Researcher: The target is a CheW-like domain-containing protein from Nitrospirota: MVEETVHLVTFLVGAEEYGLDINAITEVVRPLKITPLPKMPAFIEGVINLRGVIIPVVDLRNRFELHTVKNDPRVMRMVITRGAVPAEGTSPGLLGLVVDRVNEVIHVPKQAIDPAPEAATGRQAGFITGMGKVGDRLIILLGIGRILSRQERTALAEAGNA

The starting nanobody, numbered sequentially along its chain, is: EVQLVESGGGLVQAGGSLRLSCAASGRTSNVFAMGWFRQAPGKERTFVARIFFEADLSYYADSVKGRFTISRDNAKNTVYLQMNSLKPEDTAIYYCAAQGLRKSGKDYEYWGQGTQVTVSS

Predicted complex (target, then binder):
Amino acid sequence: MVEETVHLVTFLVGAEEYGLDINAITEVVRPLKITPLPKMPAFIEGVINLRGVIIPVVDLRNRFELHTVKNDPRVMRMVITRGAVPAEGTSPGLLGLVVDRVNEVIHVPKQAIDPAPEAATGRQAGFITGMGKVGDRLIILLGIGRILSRQERTALAEAGNA
Amino acid sequence: EVQLVESGGGLVQAGGSLRLSCAASGRTSNVFAMGWFRQAPGKERTFVARIFFEADLSYYADSVKGRFTISRDNAKNTVYLQMNSLKPEDTAIYYCAAQGLRKSGKDYEYWGQGTQVTVSS
């Protein structure tokens, strides 16, 4: 019987390592110029133009309020994701995440993942879906559908429709 | 408008090595990831390996990890699959695929015609 695993791309935000399901990731690119736009919700740093596609960007360092992050543009990346925002109208449903460094792809057995306590309540750390211990490393699992709250997804959709 | 052409397939004895190439042409600036898939006779096409260009991040199916290596020549728009310690179960048509922004993250937008790899015992 095949053991169930999740396949995560891991990355650093500040001093901590996070993981996101590889199937939620469309591309990983070097940082592009972020253009701030009026009327965007405050949690959006701005938009990027990736081959003619306008993609809103969240800076996870700012979102997680991590002030100890060193800025090394040589290793910083933008992780382009699908599933955090709905695809509506002309919007492809993409969201860019600024991270400090992309590490690797790992395979983690589901039984090695502890559910986040707040996942049952959904209130204080809703973007975390679990915690995985891989050797000496603690990997904080993000849920693609939980990176933005329902209110934030609505606010972003309303700004895009303008 | 990306064209992919595989080469390097052939017949090889078990334990041997083979290197596949995938040359990309056309609007390759729209491609940030490429991968290899394979289809054994009577089976569905399955994932083999993927490389994200900007992150130099590679990902492999469990069945080939440690034996296969995906790599890229940035100057030539060419992706390679080095296959070592080949087994008869690696026998398949190997397809190169490229990912753009117009498809979901699970779907590849461009596909090559495939190259046959046959591993004899």

Modeller: All structures and binding effects discussed here are computed predictions rather than measurements.

Researcher: The first step is S58P, in the binder's CDR2, where the serine only grazes target Val105. What happens?

Modeller: Computed binding goes down, and no reliable pose emerges. Since the serine touches so little, proline probably disturbs the local backbone.

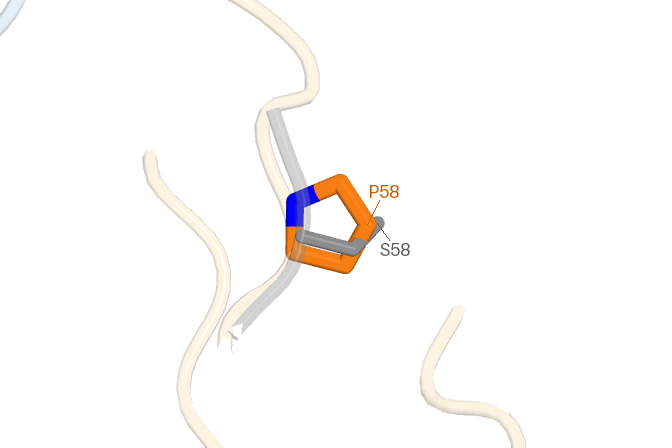
Close-up of S58P, with the old side chain gray and the new one orange; target residues, blue in close-ups, are too distant to appear here. Each close-up shows one of several predicted models, with close polar atoms joined by dashes; the text follows the consensus of the predictions, so the two can differ.

Researcher: What about F32M+F52Y? Phe32 in CDR1 lies against target Glu27, Val29, Leu50 and Arg51, and Phe52 in CDR2 against target Ile25 and Glu27.

Modeller: The calculation disfavors the pair and cannot place the binder with confidence. Losing one ring or adding a hydroxyl to the other could spoil the packing.

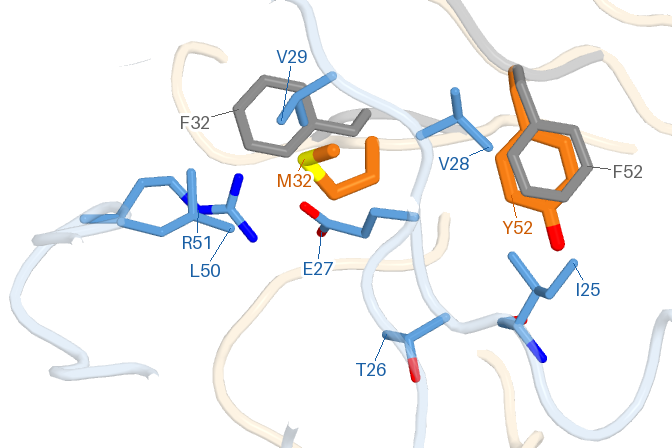
F32M+F52Y laid onto the parent's pose, near target Ile25, Glu27, Val29, Leu50 and Arg51.

Researcher: And F52Y+L101F? Besides Phe52, this changes CDR3's Leu101, which touches target Glu27, Leu50, Arg51 and Val53 and has a backbone hydrogen bond to target Arg82.

Modeller: It is a poorer predicted binder, with an uncertain pose. Both side chains grow, so crowding is plausible, but the shared F52Y is never tested alone.

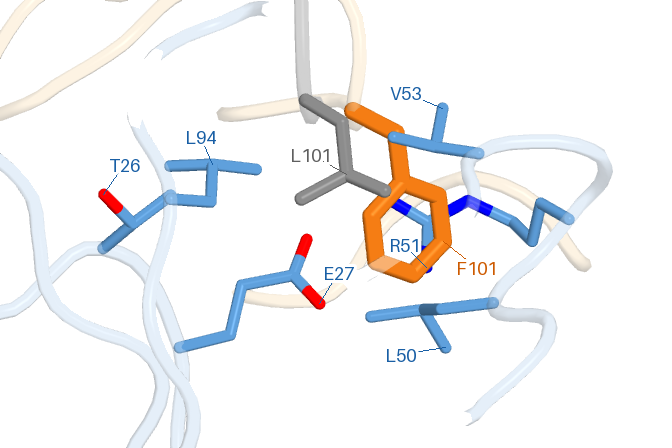
L101F laid onto the parent's pose, near target Glu27, Leu50, Arg51 and Val53.

Researcher: Y59T replaces a CDR2 tyrosine that hydrogen-bonds to target His7 and rests against it, as well as target Ile22, Val105 and His107. How does it fare?

Modeller: It is expected to hurt. No dependable pose results, and threonine is probably too short to span that patch.

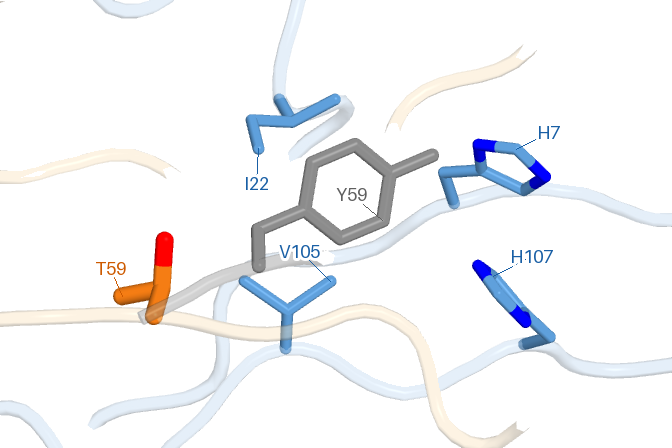
Y59T beside target His7, Ile22, Val105 and His107.

Researcher: N30S+Y59K puts lysine there and also changes CDR1's Asn30, which touches target Arg51 and hydrogen-bonds to it through its own backbone. The result?

Modeller: Computed binding falls, leaving the pose unresolved. Lysine, like threonine, lacks the flat ring that may suit this patch, though N30S could contribute.

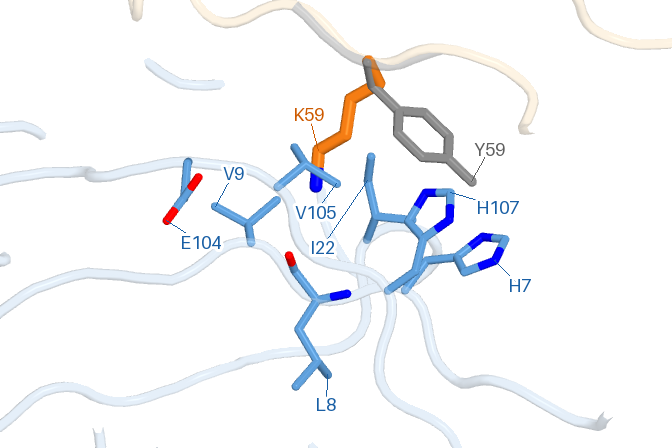
Y59K laid onto the parent's pose, near target His7, Ile22, Val105 and His107.

Researcher: Next is F53R in CDR2, where the phenylalanine has no lasting contact with the target.

Modeller: The modelled interface improves, and this becomes the parent. Arg53 lies against target Arg51 despite their like charges, and its backbone hydrogen-bonds to target Glu27. Binder Ser29 takes over from Asn30 in bonding to target Arg51, binder Arg50 gains a bond to the backbone of target Ile22, and binder Tyr59 loses its bond to target His7. Arginines can stack, and the nearby glutamates may offset their repulsion.

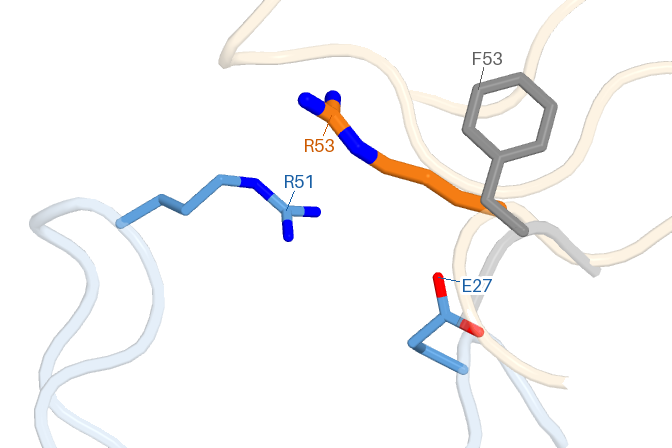
F53R near target Glu27 and Arg51, with the old binder laid onto the new pose.

Researcher: Binder Glu54 now forms a salt bridge with target Arg51, touches target Val29 and the like-charged Glu27, and bonds to the latter through its backbone. What does E54A do?

Modeller: Computed binding drops sharply, with no trustworthy pose. Losing the salt bridge and packing probably outweighs any relief from charge repulsion.

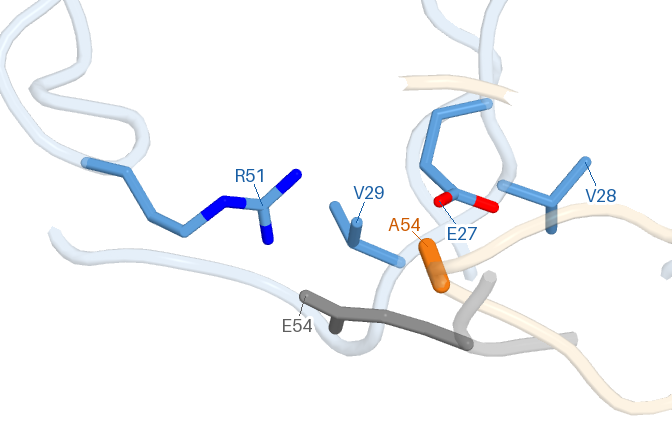
E54A laid onto the parent's pose, near target Glu27, Val29 and Arg51.

Researcher: How about F32Y? In this parent, the binder's ring contacts target Thr26, Leu50 and Arg51.

Modeller: The calculation strongly disfavors it and finds no convincing placement. The added hydroxyl may lack room or a hydrogen-bonding partner.

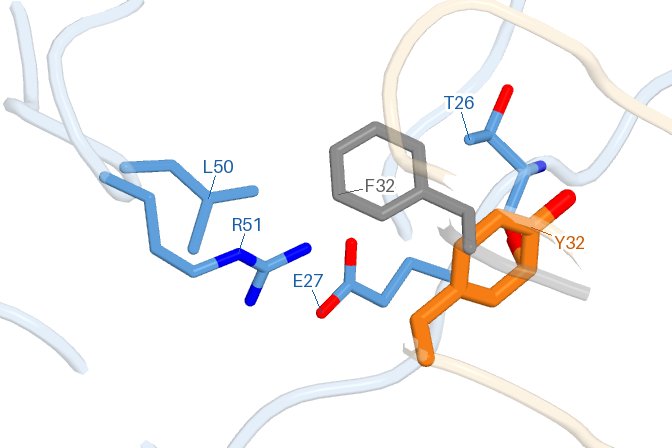
F32Y beside target Thr26, Glu27, Leu50 and Arg51.

Researcher: And F32I, replacing the same ring at the same contacts?

Modeller: That gives a much poorer predicted binder, again without a settled pose. Isoleucine is hydrophobic but branches near the backbone, which suggests that shape matters here.

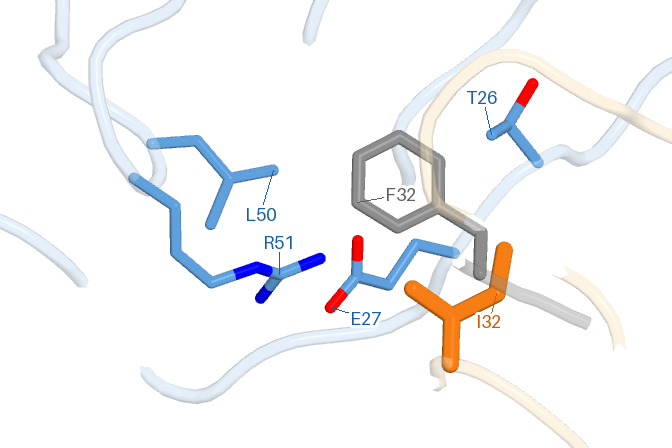
F32I beside target Thr26, Glu27, Leu50 and Arg51.

Researcher: A55D changes a CDR2 alanine that sits against target Val28. What follows?

Modeller: The modelled interface deteriorates badly, and the new contacts cannot be assigned. A larger, charged group probably fits poorly against valine, especially near the target's acidic Glu27.

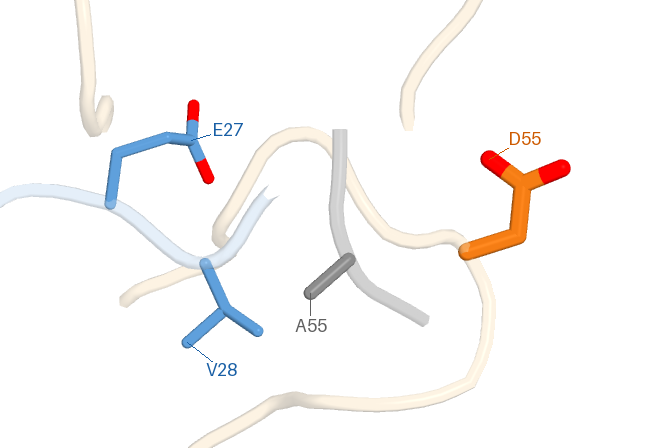
A55D laid onto the parent's pose, near target Glu27 and Val28.

Researcher: What of S104G, at a CDR3 serine with no consistent target contact?

Modeller: Computed binding goes up substantially, so the parent now carries F53R+S104G. Gly104 only brushes target Arg82, which does not explain the gain. Glycine may let the loop adopt a more suitable shape.

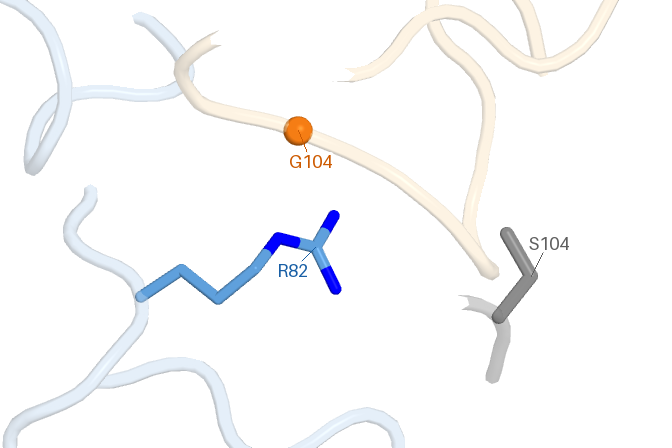
S104G near target Arg82, with the old binder laid onto the new pose.

Researcher: Then comes N30S+F32N. Binder Asn30 now has no stable contact, while Phe32 rests on target Thr26 and Glu27.

Modeller: This pair is expected to hurt. Ser30 stays unengaged, while Asn32 touches target Glu27 and hydrogen-bonds to target Arg51. Binder Leu101 gains contact with target Leu50, but it and Gly100 lose their backbone bonds to target Arg82, which may be the greater cost.

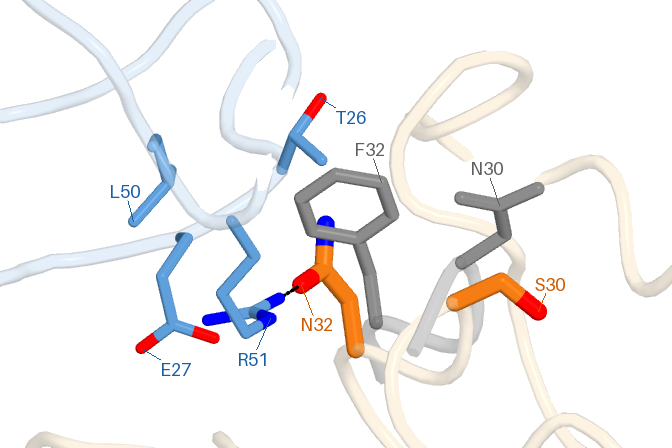
N30S+F32N beside target Thr26, Glu27, Leu50 and Arg51.

Researcher: What happens with F52T+E54S? Binder Phe52 covers target Ile22, Ile25, Thr26 and Glu27, and binder Glu54 still meets target Glu27, Val29 and Arg51.

Modeller: Computed binding falls steeply, and no clear pose remains. Removing both a broad ring and a salt bridge probably strips too much from the interface, though their shares are unknown.

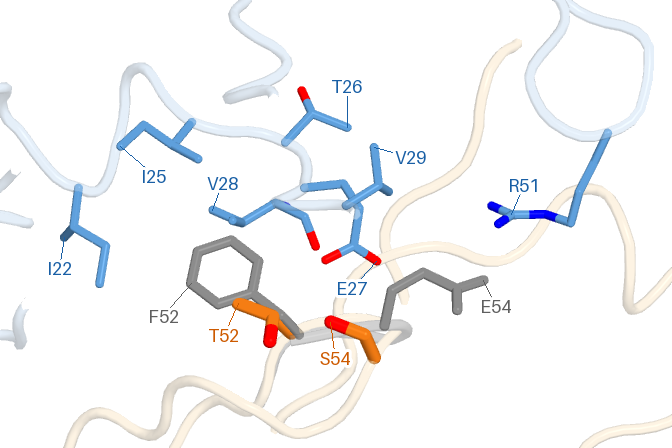
F52T+E54S laid onto the parent's pose, near target Ile22, Ile25, Glu27, Val29 and Arg51.

Researcher: And F32N+Q99G? Binder Phe32 still touches target Thr26 and Glu27, while Gln99 in CDR3 has no regular contact.

Modeller: The combination is disfavored by the calculation. The pose shifts, with both new residues only skimming the target around Glu27 and Arg51. Binder Glu54 gains a salt bridge to target Arg30, and binder Asn30 a backbone bond to target Arg51, but binder Ser29, Arg50 and Arg53 each lose a hydrogen bond. That exchange appears unfavorable.

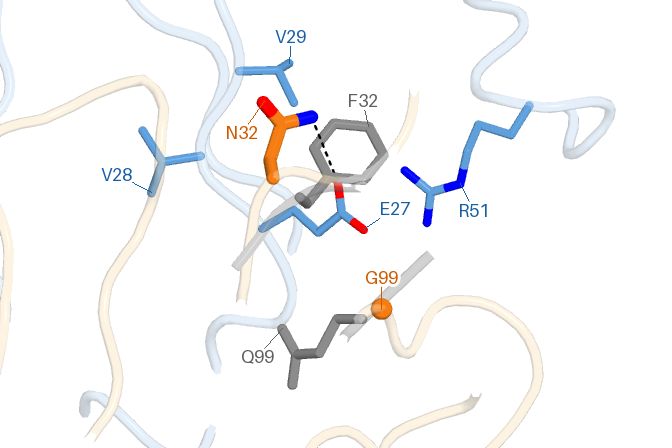
F32N+Q99G near target Glu27, Val28, Val29 and Arg51, with the old binder laid onto the new pose.

Researcher: F32N+G100D pairs the same Phe32 mutation with one at CDR3's Gly100, whose backbone hydrogen-bonds to target Arg82. How does that compare?

Modeller: It is a better predicted binder and becomes the parent. Asn32 hydrogen-bonds to target Arg51 and the backbone of target Thr26, while Asp100 has no persistent contact. Binder Leu101 gains packing against target Leu50 and Arg51, and binder Gly104 a backbone bond to target Thr26. Binder positions 100 and 101 lose their bonds to target Arg82, and binder Lys106 leaves target Asn23. Asp100 may reshape CDR3 in a way that suits Asn32, but neither mutation is tested alone.

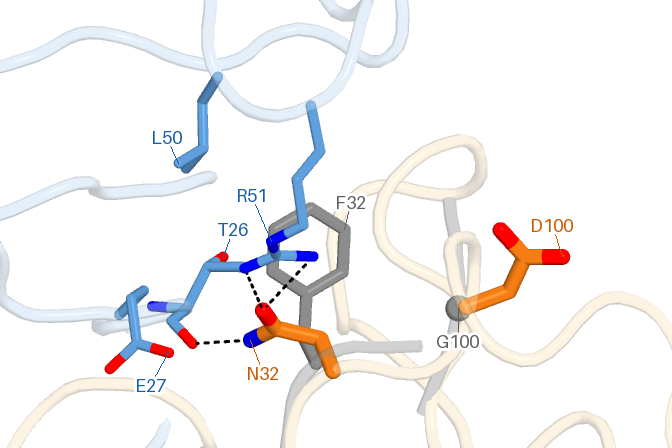
F32N+G100D beside target Thr26, Glu27, Leu50 and Arg51.

Researcher: E54D shortens the binder's acidic side chain that touches target Glu27 and Val29 and pairs with target Arg51. What is the effect?

Modeller: Computed binding is essentially unchanged, and the parent keeps Glu54. Aspartate preserves the same contacts, including the salt bridge. Taken with the alanine and serine variants, this suggests that charge matters more than exact length.

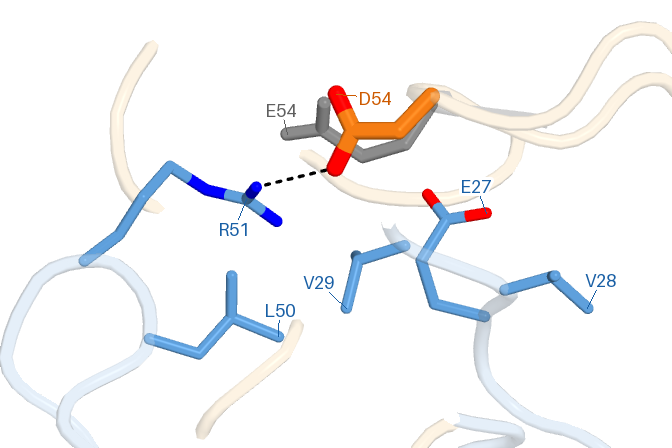
E54D beside target Glu27, Val29 and Arg51.

Researcher: Which design comes out best overall?

Modeller: The one carrying F32N+F53R+G100D+S104G, a far better predicted binder than the start, with a confidently modelled interface: EVQLVESGGGLVQAGGSLRLSCAASGRTSNVNAMGWFRQAPGKERTFVARIFREADLSYYADSVKGRFTISRDNAKNTVYLQMNSLKPEDTAIYYCAAQDLRKGGKDYEYWGQGTQVTVSS

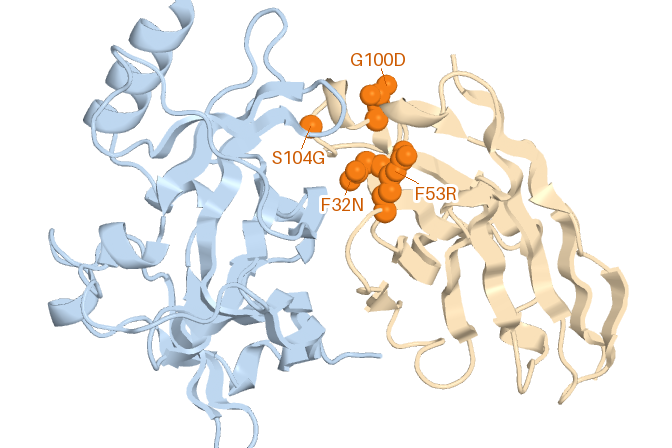
The whole final complex, with the target pale blue, the binder pale orange and side chains that differ from the start as orange spheres.

Researcher: What does this target want from a binder?

Modeller: The predictions favor an interface carried largely by CDR2. It offers aromatic rings at Phe52, over target Ile22 and Ile25 to Glu27, and at Tyr59, against target His7, Ile22 and Val105. It also places an acid at 54 and arginine at 53 beside target Arg51, and a small alanine at 55 against target Val28. The binder's backbone at 53 to 55 hydrogen-bonds to target Glu27, while binder Arg50 bonds to the target's backbone.

In CDR3, they favor glycine at 104 and retain Leu101 against target Leu50, Arg51 and Val53. Binder position 32 suits phenylalanine, or asparagine when accompanied by Asp100.

On the binder, the predictions argue against proline at 58, aspartate at 55, tyrosine or isoleucine at 32, and losing the acid at 54 or the ring at 59. Changes at 52 and 101 also look unfavorable, though that evidence comes only from paired mutations.